Reading a nanobody interface on ribonuclease P protein component 2

The target, ribonuclease P protein component 2 from Candidatus Micrarchaeota (possibly one domain of it): MIPTMREKRRYIHFKLECNRRLSETEAKDELYNAILSFLGELGFSKANPRLVEFNDNSGILMCCNPEVQRVKAALALVDKIKGENGCIRVLKVSGMIGKLQ

The starting binder, a 124-residue nanobody: QVQLVESGGSLVQPGGSLRLSCAASGRTSSIKIMGWFRQAPGKEREFVAAIKLSGGKTNYADSAKGRFTLSRDNTKNTVYLQMNSLKPDDTAVYYCAAIVPYYYGGRTSAKNYWGQGTQVTVSS

Backbone model:
């Protein structure tokens, strides 16, 4: 099988629920650190997460399909954002970015 | 540094229940997350459930939601997976995992520790 079958993507629509409105850079740091802390370096590389949209504490995170449940778990286990109580709510998961509207 | 011992795997009928346990020993104070993964023959290891030890927050894979419950006993460094309404598709070796995050070179990483696994078979 060729590598393109392993590149199937999933798009996770999420919302940061916290007292602060984060910049895209701050959100990326929080998301990536959460994923690294759960999956580790090898798991992070396998999941290849990318923040593809972010506005007003809501966004879309892309990752490789086989790892989507681990990525969702990493996000769901977050209980602090920027050091303050908060969470990351996963709203839906789709195979195409247009379906997360 | 961390050792994990699973128990409770068995043969059960569809619709039945099992309780798996995982006892951690060694340098357990460094563990931040414990959880369960499973691997059916011919498939890759897949996530089932995890619990963050500080605060007790849990998450379940879609296949486990509503049927499986993860809990812990803080005094024993032990987590439990209660599995109800078992289906043949739940047949797998179940592995306990302990996740130890650490920082190196200014960035986050994690080391995963695995148990040897316990066999769950759901068959009529």
């Amino acid at each position: 099988m060729i590598p393109t079958m392993r590149e199937k993507r999933r798009y996770i629509h999420f919302k940061l629920e916290c007292n602060r409105r984060l910049s895209e850079t701050e959100a990326k740091d929080e998301l990536y650190n959460a994923i690294l802390s759960f999956l580790g370096e090898l798991g992070f590389s396998k999941a290849n997460p990318r923040l593809v949209e972010f506005n007003d504490n809501s966004g879309i995170l892309m990752c490789c399909n086989p790892e989507v449940q681990r990525v969702k778990a990493a996000l769901a286990l977050v209980d602090k954002i920027k050091g303050e109580n908060g969470c990351i709510r996963v709203l839906k998961v789709s195979g195409m970015i247009g379906k997360l509207q | 540094q961390v050792q994990l011992v699973e128990s409770g795997g068995s043969l059960v009928q569809p619709g039945g229940s099992l309780r798996l346990s995982c006892a951690a020993s060694g340098r357990t104070s460094s563990i931040k997350i414990m959880g369960w993964f499973r691997q059916a023959p011919g498939k890759e290891r897949e996530f089932v459930a995890a619990i963050k030890l500080s605060g007790g927050k849990t998450n379940y894979a879609d296949s486990a939601k509503g049927r499986f419950t993860l809990s812990r006993d803080n005094t024993k460094n032990t987590v439990y997976l209660q599995m109800n309404s078992l289906k043949p598709d739940d047949t797998a070796v179940y592995y306990c995992a302990a996740i130890v995050p650490y920082y190196y070179g200014g960035r986050t990483s994690a080391k995963n520790y695995w148990g040897q696994g316990t066999q769950v078979t759901v068959s009529s």

The site is mostly helical, running across target Asn33 to Glu41 and Gln69 to Leu77, and on into a loop carrying Asp79. The nanobody meets it with all three CDR loops and part of its framework. Residues are numbered sequentially along each chain, not by an antibody scheme.

All structures and binding outcomes here are computed, not measured. Each step changes the binder and compares the variant with the current lead, the best design so far.

Step 1. What happens to binding if we go with A50P/S54P/A110L?

Prediction: It gets much weaker. In the starting design, CDR2 Ala50 rests against target Phe38, Ser54 grazes target Asp79, and CDR3 Ala110 sits on target Ser37. The variant has no reliable pose. Prolines could distort CDR2 and leucine could crowd the interface, but this step cannot separate those effects.

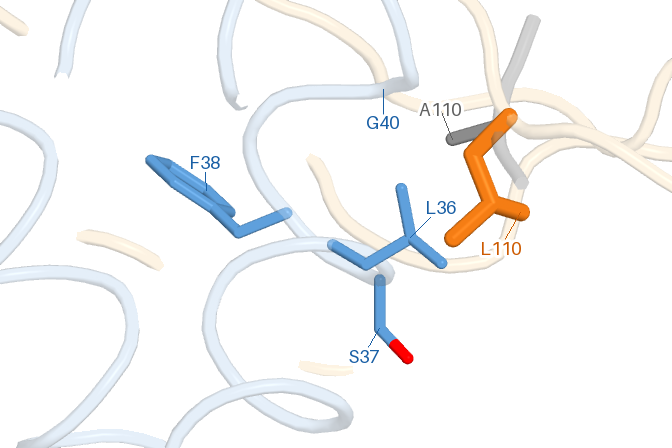
A110L near target Leu36, Ser37, Phe38 and Gly40, with the old side chain gray, the new one orange and target residues blue. The close-ups each come from a single predicted structure, whose polar contacts are dashed; some don't hold up in repeat predictions, and the text doesn't count them.

Step 2. Does N59Y/T108M improve the fit to the target?

Prediction: Yes, binding improves. In CDR2, Tyr59 keeps asparagine's contacts with target Ala73 and Ala76 and adds Lys72, although binder Lys57 no longer leans on Ala76. In CDR3, Met108 reaches target Asn33 as well as Ser37. Longer side chains may cover more of the helices, but neither can be credited alone. This variant becomes the current lead.

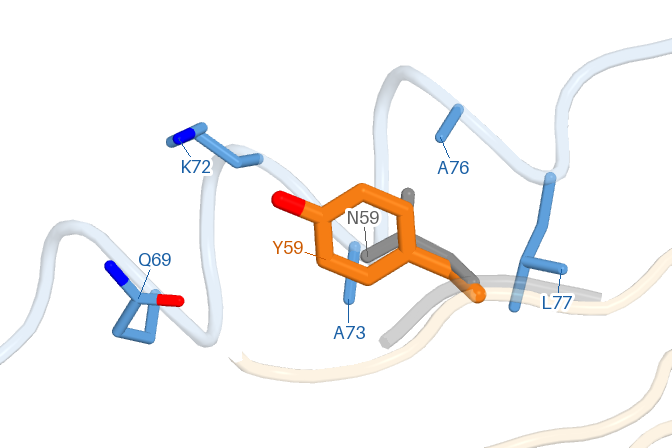
N59Y beside target Lys72, Ala73 and Ala76.

Step 3. Compare I33Y with the current lead: which binds more tightly?

Prediction: The I33Y variant. CDR1 Tyr33 touches target Phe38 and Leu77, as isoleucine does, and its ring probably covers this hydrophobic patch more fully. Binder Tyr59 now reaches Leu77 too, while binder Lys52 loses a hydrogen bond to that residue's backbone. A close approach between like charges, binder Glu44 and target Glu67, also disappears. I33Y is carried forward.

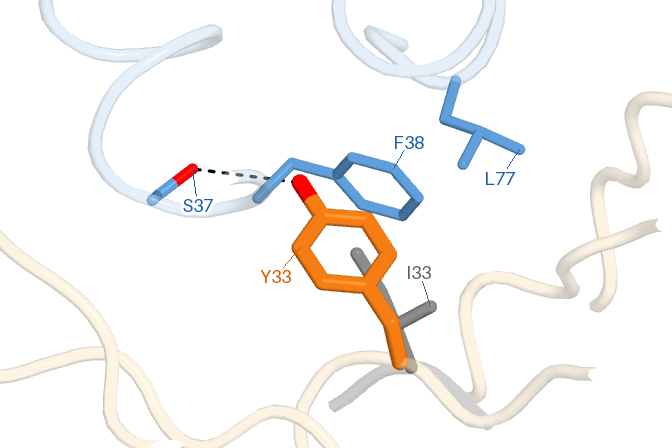
I33Y beside target Phe38 and Leu77.

Step 4. What happens to binding with Y59W?

Prediction: It weakens sharply. Tryptophan meets the same target residues as tyrosine (Lys72, Ala73, Ala76 and Leu77), but binder Lys52 loses its side-chain contact with Leu77. The larger ring may displace its neighbors, though the contacts hardly explain so large a drop.

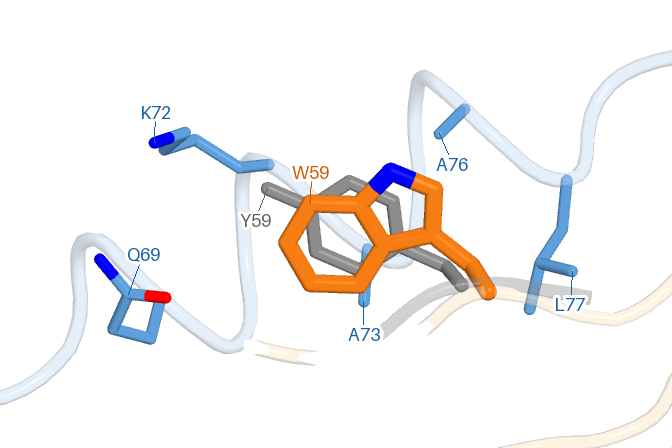
Y59W among target Lys72, Ala73, Ala76 and Leu77.

Step 5. Does A50E make the interface more complementary?

Prediction: No, binding is far worse, and the model cannot place the variant with confidence. Binder Ala50 offers a small methyl group to target Phe38. Glutamate probably forces both bulk and charge into a tight, nonpolar spot.

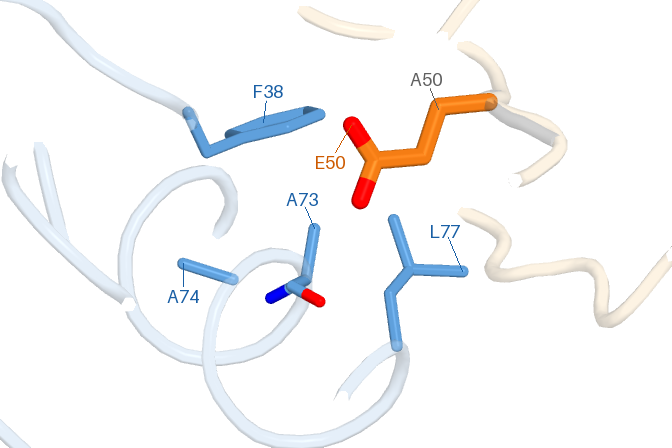
A50E laid onto the earlier design's pose, near target Phe38, Ala73 and Leu77.

Step 6. Which holds the target more tightly, I31T or the current lead?

Prediction: Neither; they look about equivalent. CDR1 position 31 makes no lasting target contact with either side chain, which may explain its tolerance. Elsewhere, binder Lys32 gains a hydrogen bond to target Ser37, and Met108 loses a contact with target Leu36. The lead keeps Ile31.

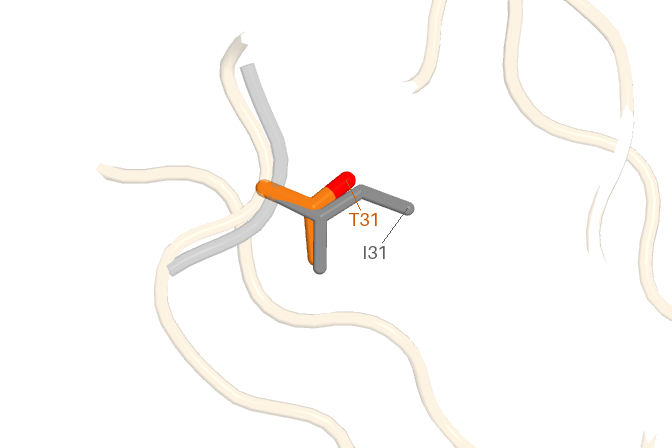
I31T, with no target residue close enough to be drawn.

Step 7. What does N112V do to binding?

Prediction: Binding becomes much weaker, with no dependable pose. CDR3 Asn112 only brushes target Phe38 and Arg70, so its contacts do not account for this. Asparagine may support the loop's shape in a way that branched, nonpolar valine cannot.

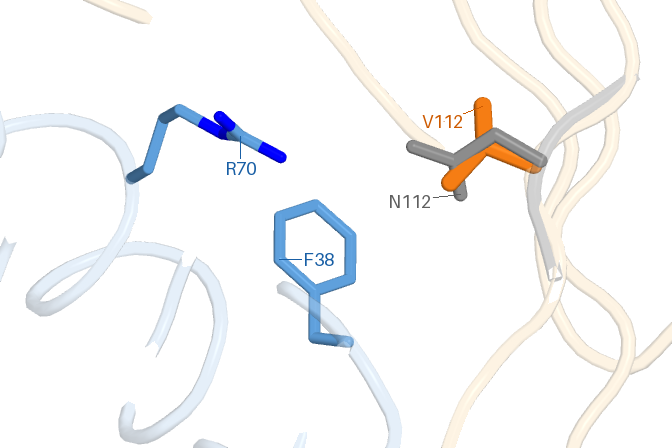
N112V laid onto the earlier design's pose, near target Phe38 and Arg70.

Step 8. Does Y33I/M108R/A110S suit the target better?

Prediction: No, binding worsens greatly. Arg108 hydrogen-bonds to target Ser37 and trades methionine's Leu36 contact for Asn33. Ser110 bonds to the backbone of target Gly40, and Lys52 regains its bond to the Leu77 backbone. However, Ile33 gives up the ring favored in step 3, and Tyr59 loses touch with target Leu77. Added hydrogen bonds are no guarantee of a better design.

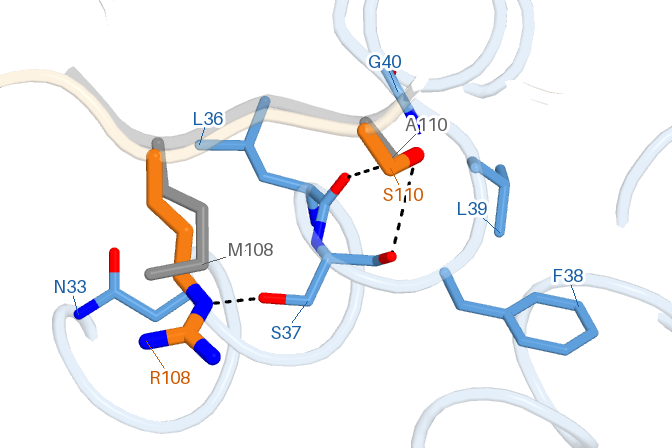
M108R and A110S near target Asn33, Leu36, Ser37 and Gly40.

Step 9. Compare A110L with the current lead: which is the tighter binder?

Prediction: The current lead, by a wide margin. The variant finds no convincing pose. Binder Ala110 lies against target Ser37, apparently with too little room for leucine. This change alone could account for the result of step 1.

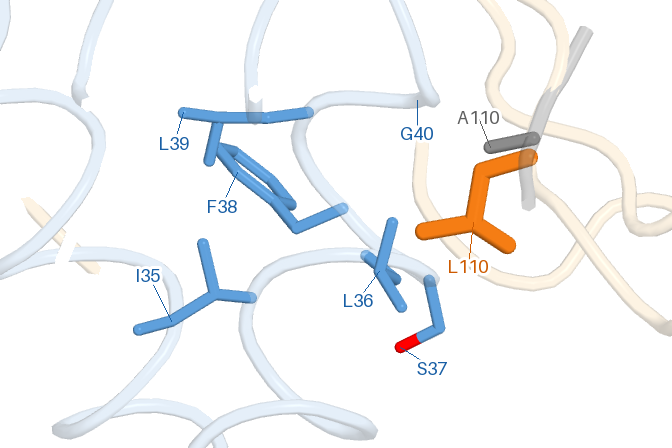
A110L laid onto the earlier design's pose, near target Leu36, Ser37 and Gly40.

Step 10. What happens if we go with A50N/Y59E?

Prediction: Binding drops steeply. Asn50 still touches target Phe38, but presents a polar amide to the ring. Glu59 keeps target Ala73, Ala76 and Leu77 and loses Lys72, forming no salt bridge with it. Step 5 makes position 50 a suspect, although either change could contribute.

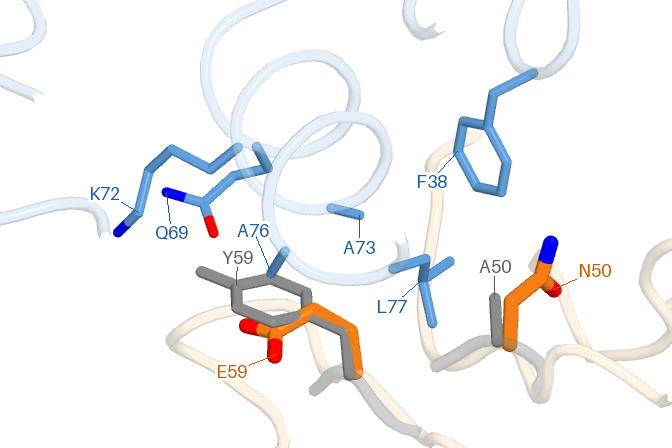
A50N and Y59E near target Phe38, Lys72, Ala73 and Leu77.

Step 11. Does M108N/S109K improve complementarity?

Prediction: No, binding worsens. Asn108 hydrogen-bonds to target Asn33 but gives up methionine's hold on Leu36 and Ser37. Lys109 forms a salt bridge with target Glu41 in place of serine's hydrogen bond to its backbone. The new polar pairings, which compete with water, may not repay what is lost.

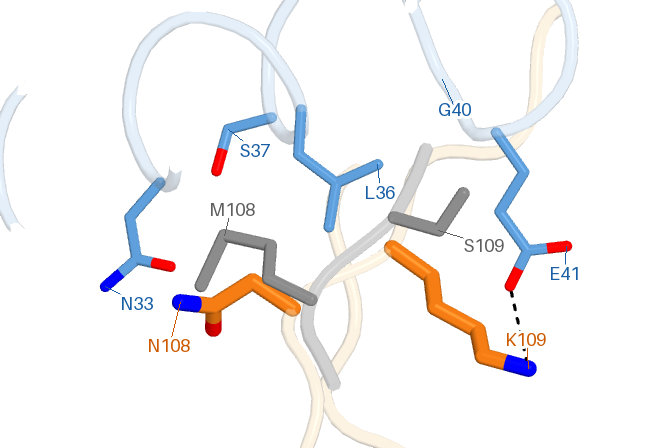
M108N and S109K near target Asn33, Leu36, Ser37 and Glu41.

Step 12. Which binds more tightly, Y59D or the current lead?

Prediction: Neither; they are roughly level. Asp59 loses target Lys72 but still meets Ala73, Ala76 and Leu77. Binder Ala61 gains contact with target Gln69, while Lys52 slips off Leu77. Position 59 seems not to need a ring, and it can accept a negative charge. Tyr59 stays in the lead.

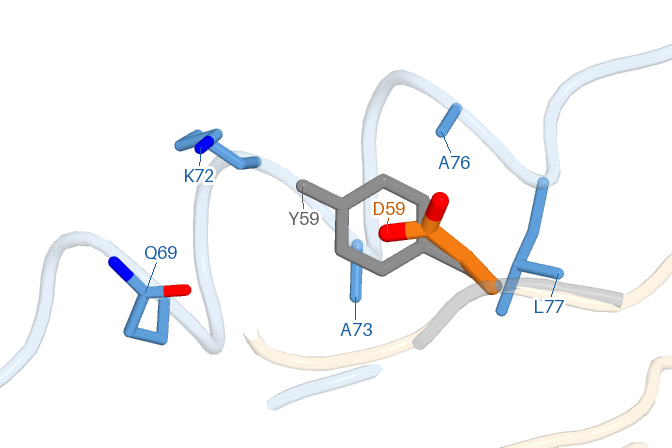
Y59D among target Lys72, Ala73, Ala76 and Leu77.

Step 13. How does binding respond to K52Y/K57R/A110V?

Prediction: It becomes far weaker, and the pose is uncertain. In the lead, CDR2 Lys52 forms a salt bridge with target Asp79, and Lys57 hydrogen-bonds to the backbone of target Ala76 and Val78. Both are altered here. Val110 may also crowd target Ser37, as leucine seems to, so the cause stays open.

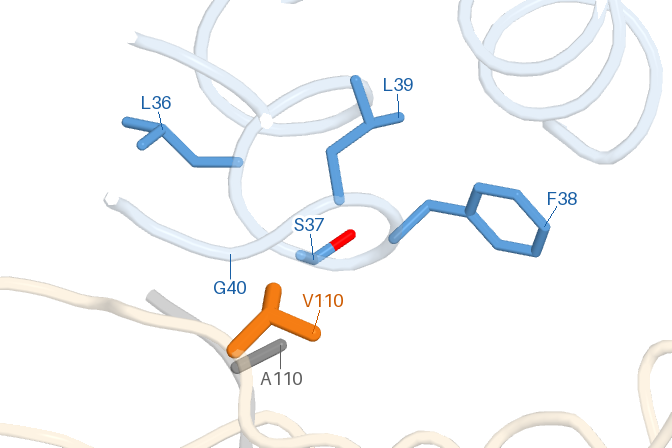
A110V laid onto the earlier design's pose, near target Leu36, Ser37 and Gly40.

Step 14. Does K32L/K52L/R107V give a better match to the target?

Prediction: No, binding is much worse, and no trustworthy pose emerges. In the lead, Lys32 only skims target Ser37, Arg107 has no consistent partner, and Lys52 touches target Leu77 and Asp79. All three trade a positive charge for a hydrophobic group, and the contacts do not reveal which matters.

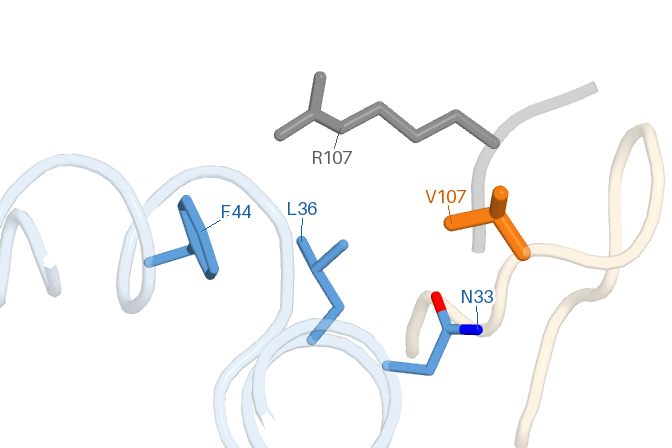
R107V laid onto the earlier design's pose, near target Asn33, Leu36 and Phe44.

Step 15. Compare Y59W/M108F with the current lead: which binds better?

Prediction: The current lead, by far. Trp59 retains tyrosine's partners, while Phe108 touches target Asn33 and Ser37 instead of Leu36 and Ser37. Y59W is already costly alone, so we learn only that phenylalanine does not rescue it.

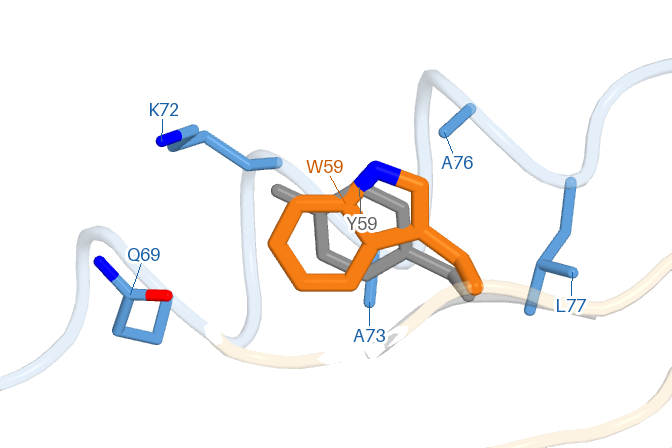
Y59W beside target Gln69, Lys72, Ala73, Ala76 and Leu77.

Step 16. What happens to binding if we go with Y33F/K52L/Y59S?

Prediction: It improves. Phe33 keeps a ring on target Phe38 and Leu77. Leu52 still touches target Leu77 and Asp79, without the salt bridge. Ser59 meets only target Ala73 and Leu77, while binder Ala61 gains Gln69 and Lys57 loses its bond to the Ala76 backbone. A more hydrophobic surround for Leu77 may explain the gain, though no change is isolated. K52L, also present in step 14, is evidently acceptable in this company. All three changes enter the lead.

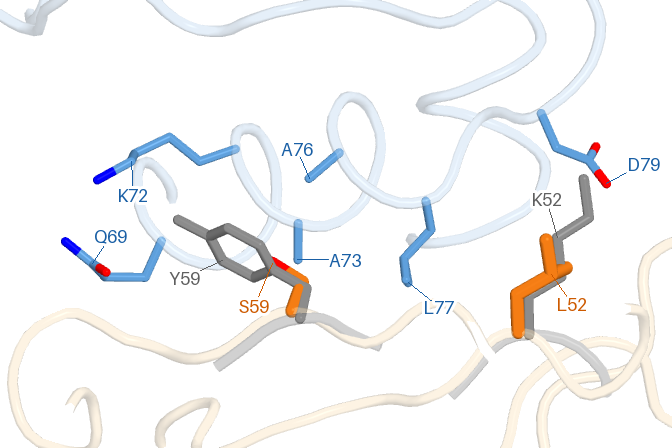
K52L and Y59S near target Ala73, Leu77 and Asp79.

Step 17. Does F33V/S59N improve the fit?

Prediction: No, binding falls heavily, and the variant has no well-defined pose. Valine removes the ring from target Phe38 and Leu77, and asparagine replaces the serine beside target Ala73 and Leu77. Since the starting design accommodates Asn59, the lost ring is the likelier cause.

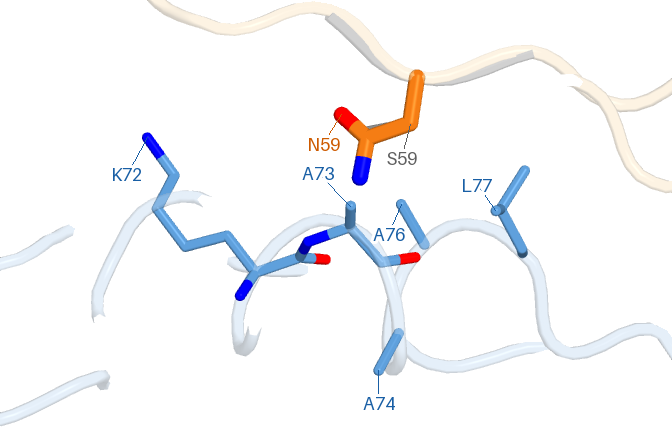
S59N laid onto the earlier design's pose, near target Ala73, Ala76 and Leu77.

The best design overall comes from step 16 and differs from the start by I33F/K52L/N59S/T108M. It is predicted to bind far better than the start, with a confidently modelled interface.

Its sequence: QVQLVESGGSLVQPGGSLRLSCAASGRTSSIKFMGWFRQAPGKEREFVAAILLSGGKTSYADSAKGRFTLSRDNTKNTVYLQMNSLKPDDTAVYYCAAIVPYYYGGRMSAKNYWGQGTQVTVSS

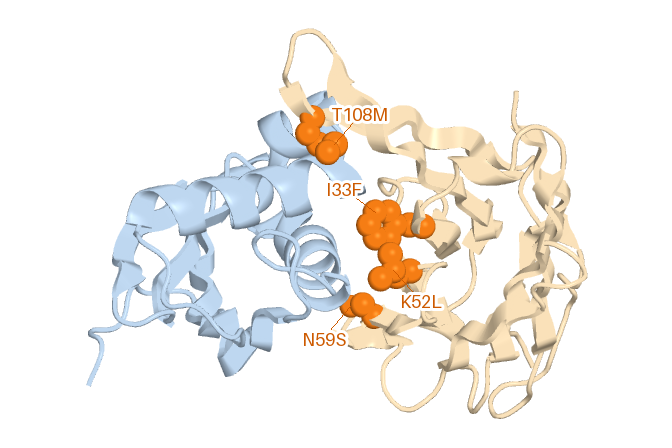
The whole final complex, with the target pale blue, the binder pale orange and side chains that differ from the start as orange spheres.

What does this target want from a binder? The predictions favor hydrophobic cover for target Phe38 and Leu77, with an aromatic ring at binder position 33 touching both. Binder Phe47, Ala50 and Ile99 also surround Phe38, while Leu52 and Lys57 flank Leu77. The salt bridge to target Asp79 appears dispensable. Position 59 accepts tyrosine, aspartate or, in combination, serine.

Around target Leu36 and Ser37, the favored designs carry flexible Met108 and small Ala110, with Ser109 bonding to the backbone of target Glu41. In the framework, Phe37 meets target Arg70, and Asp62 bonds to Gln69 and pairs with Lys72. These framework contacts persist, but no step tests them.

The predictions argue against bulk or charge at binder position 50, larger side chains at 110, tryptophan at 59 and valine at 112. They also caution against giving up close nonpolar contact just to add a hydrogen bond or salt bridge.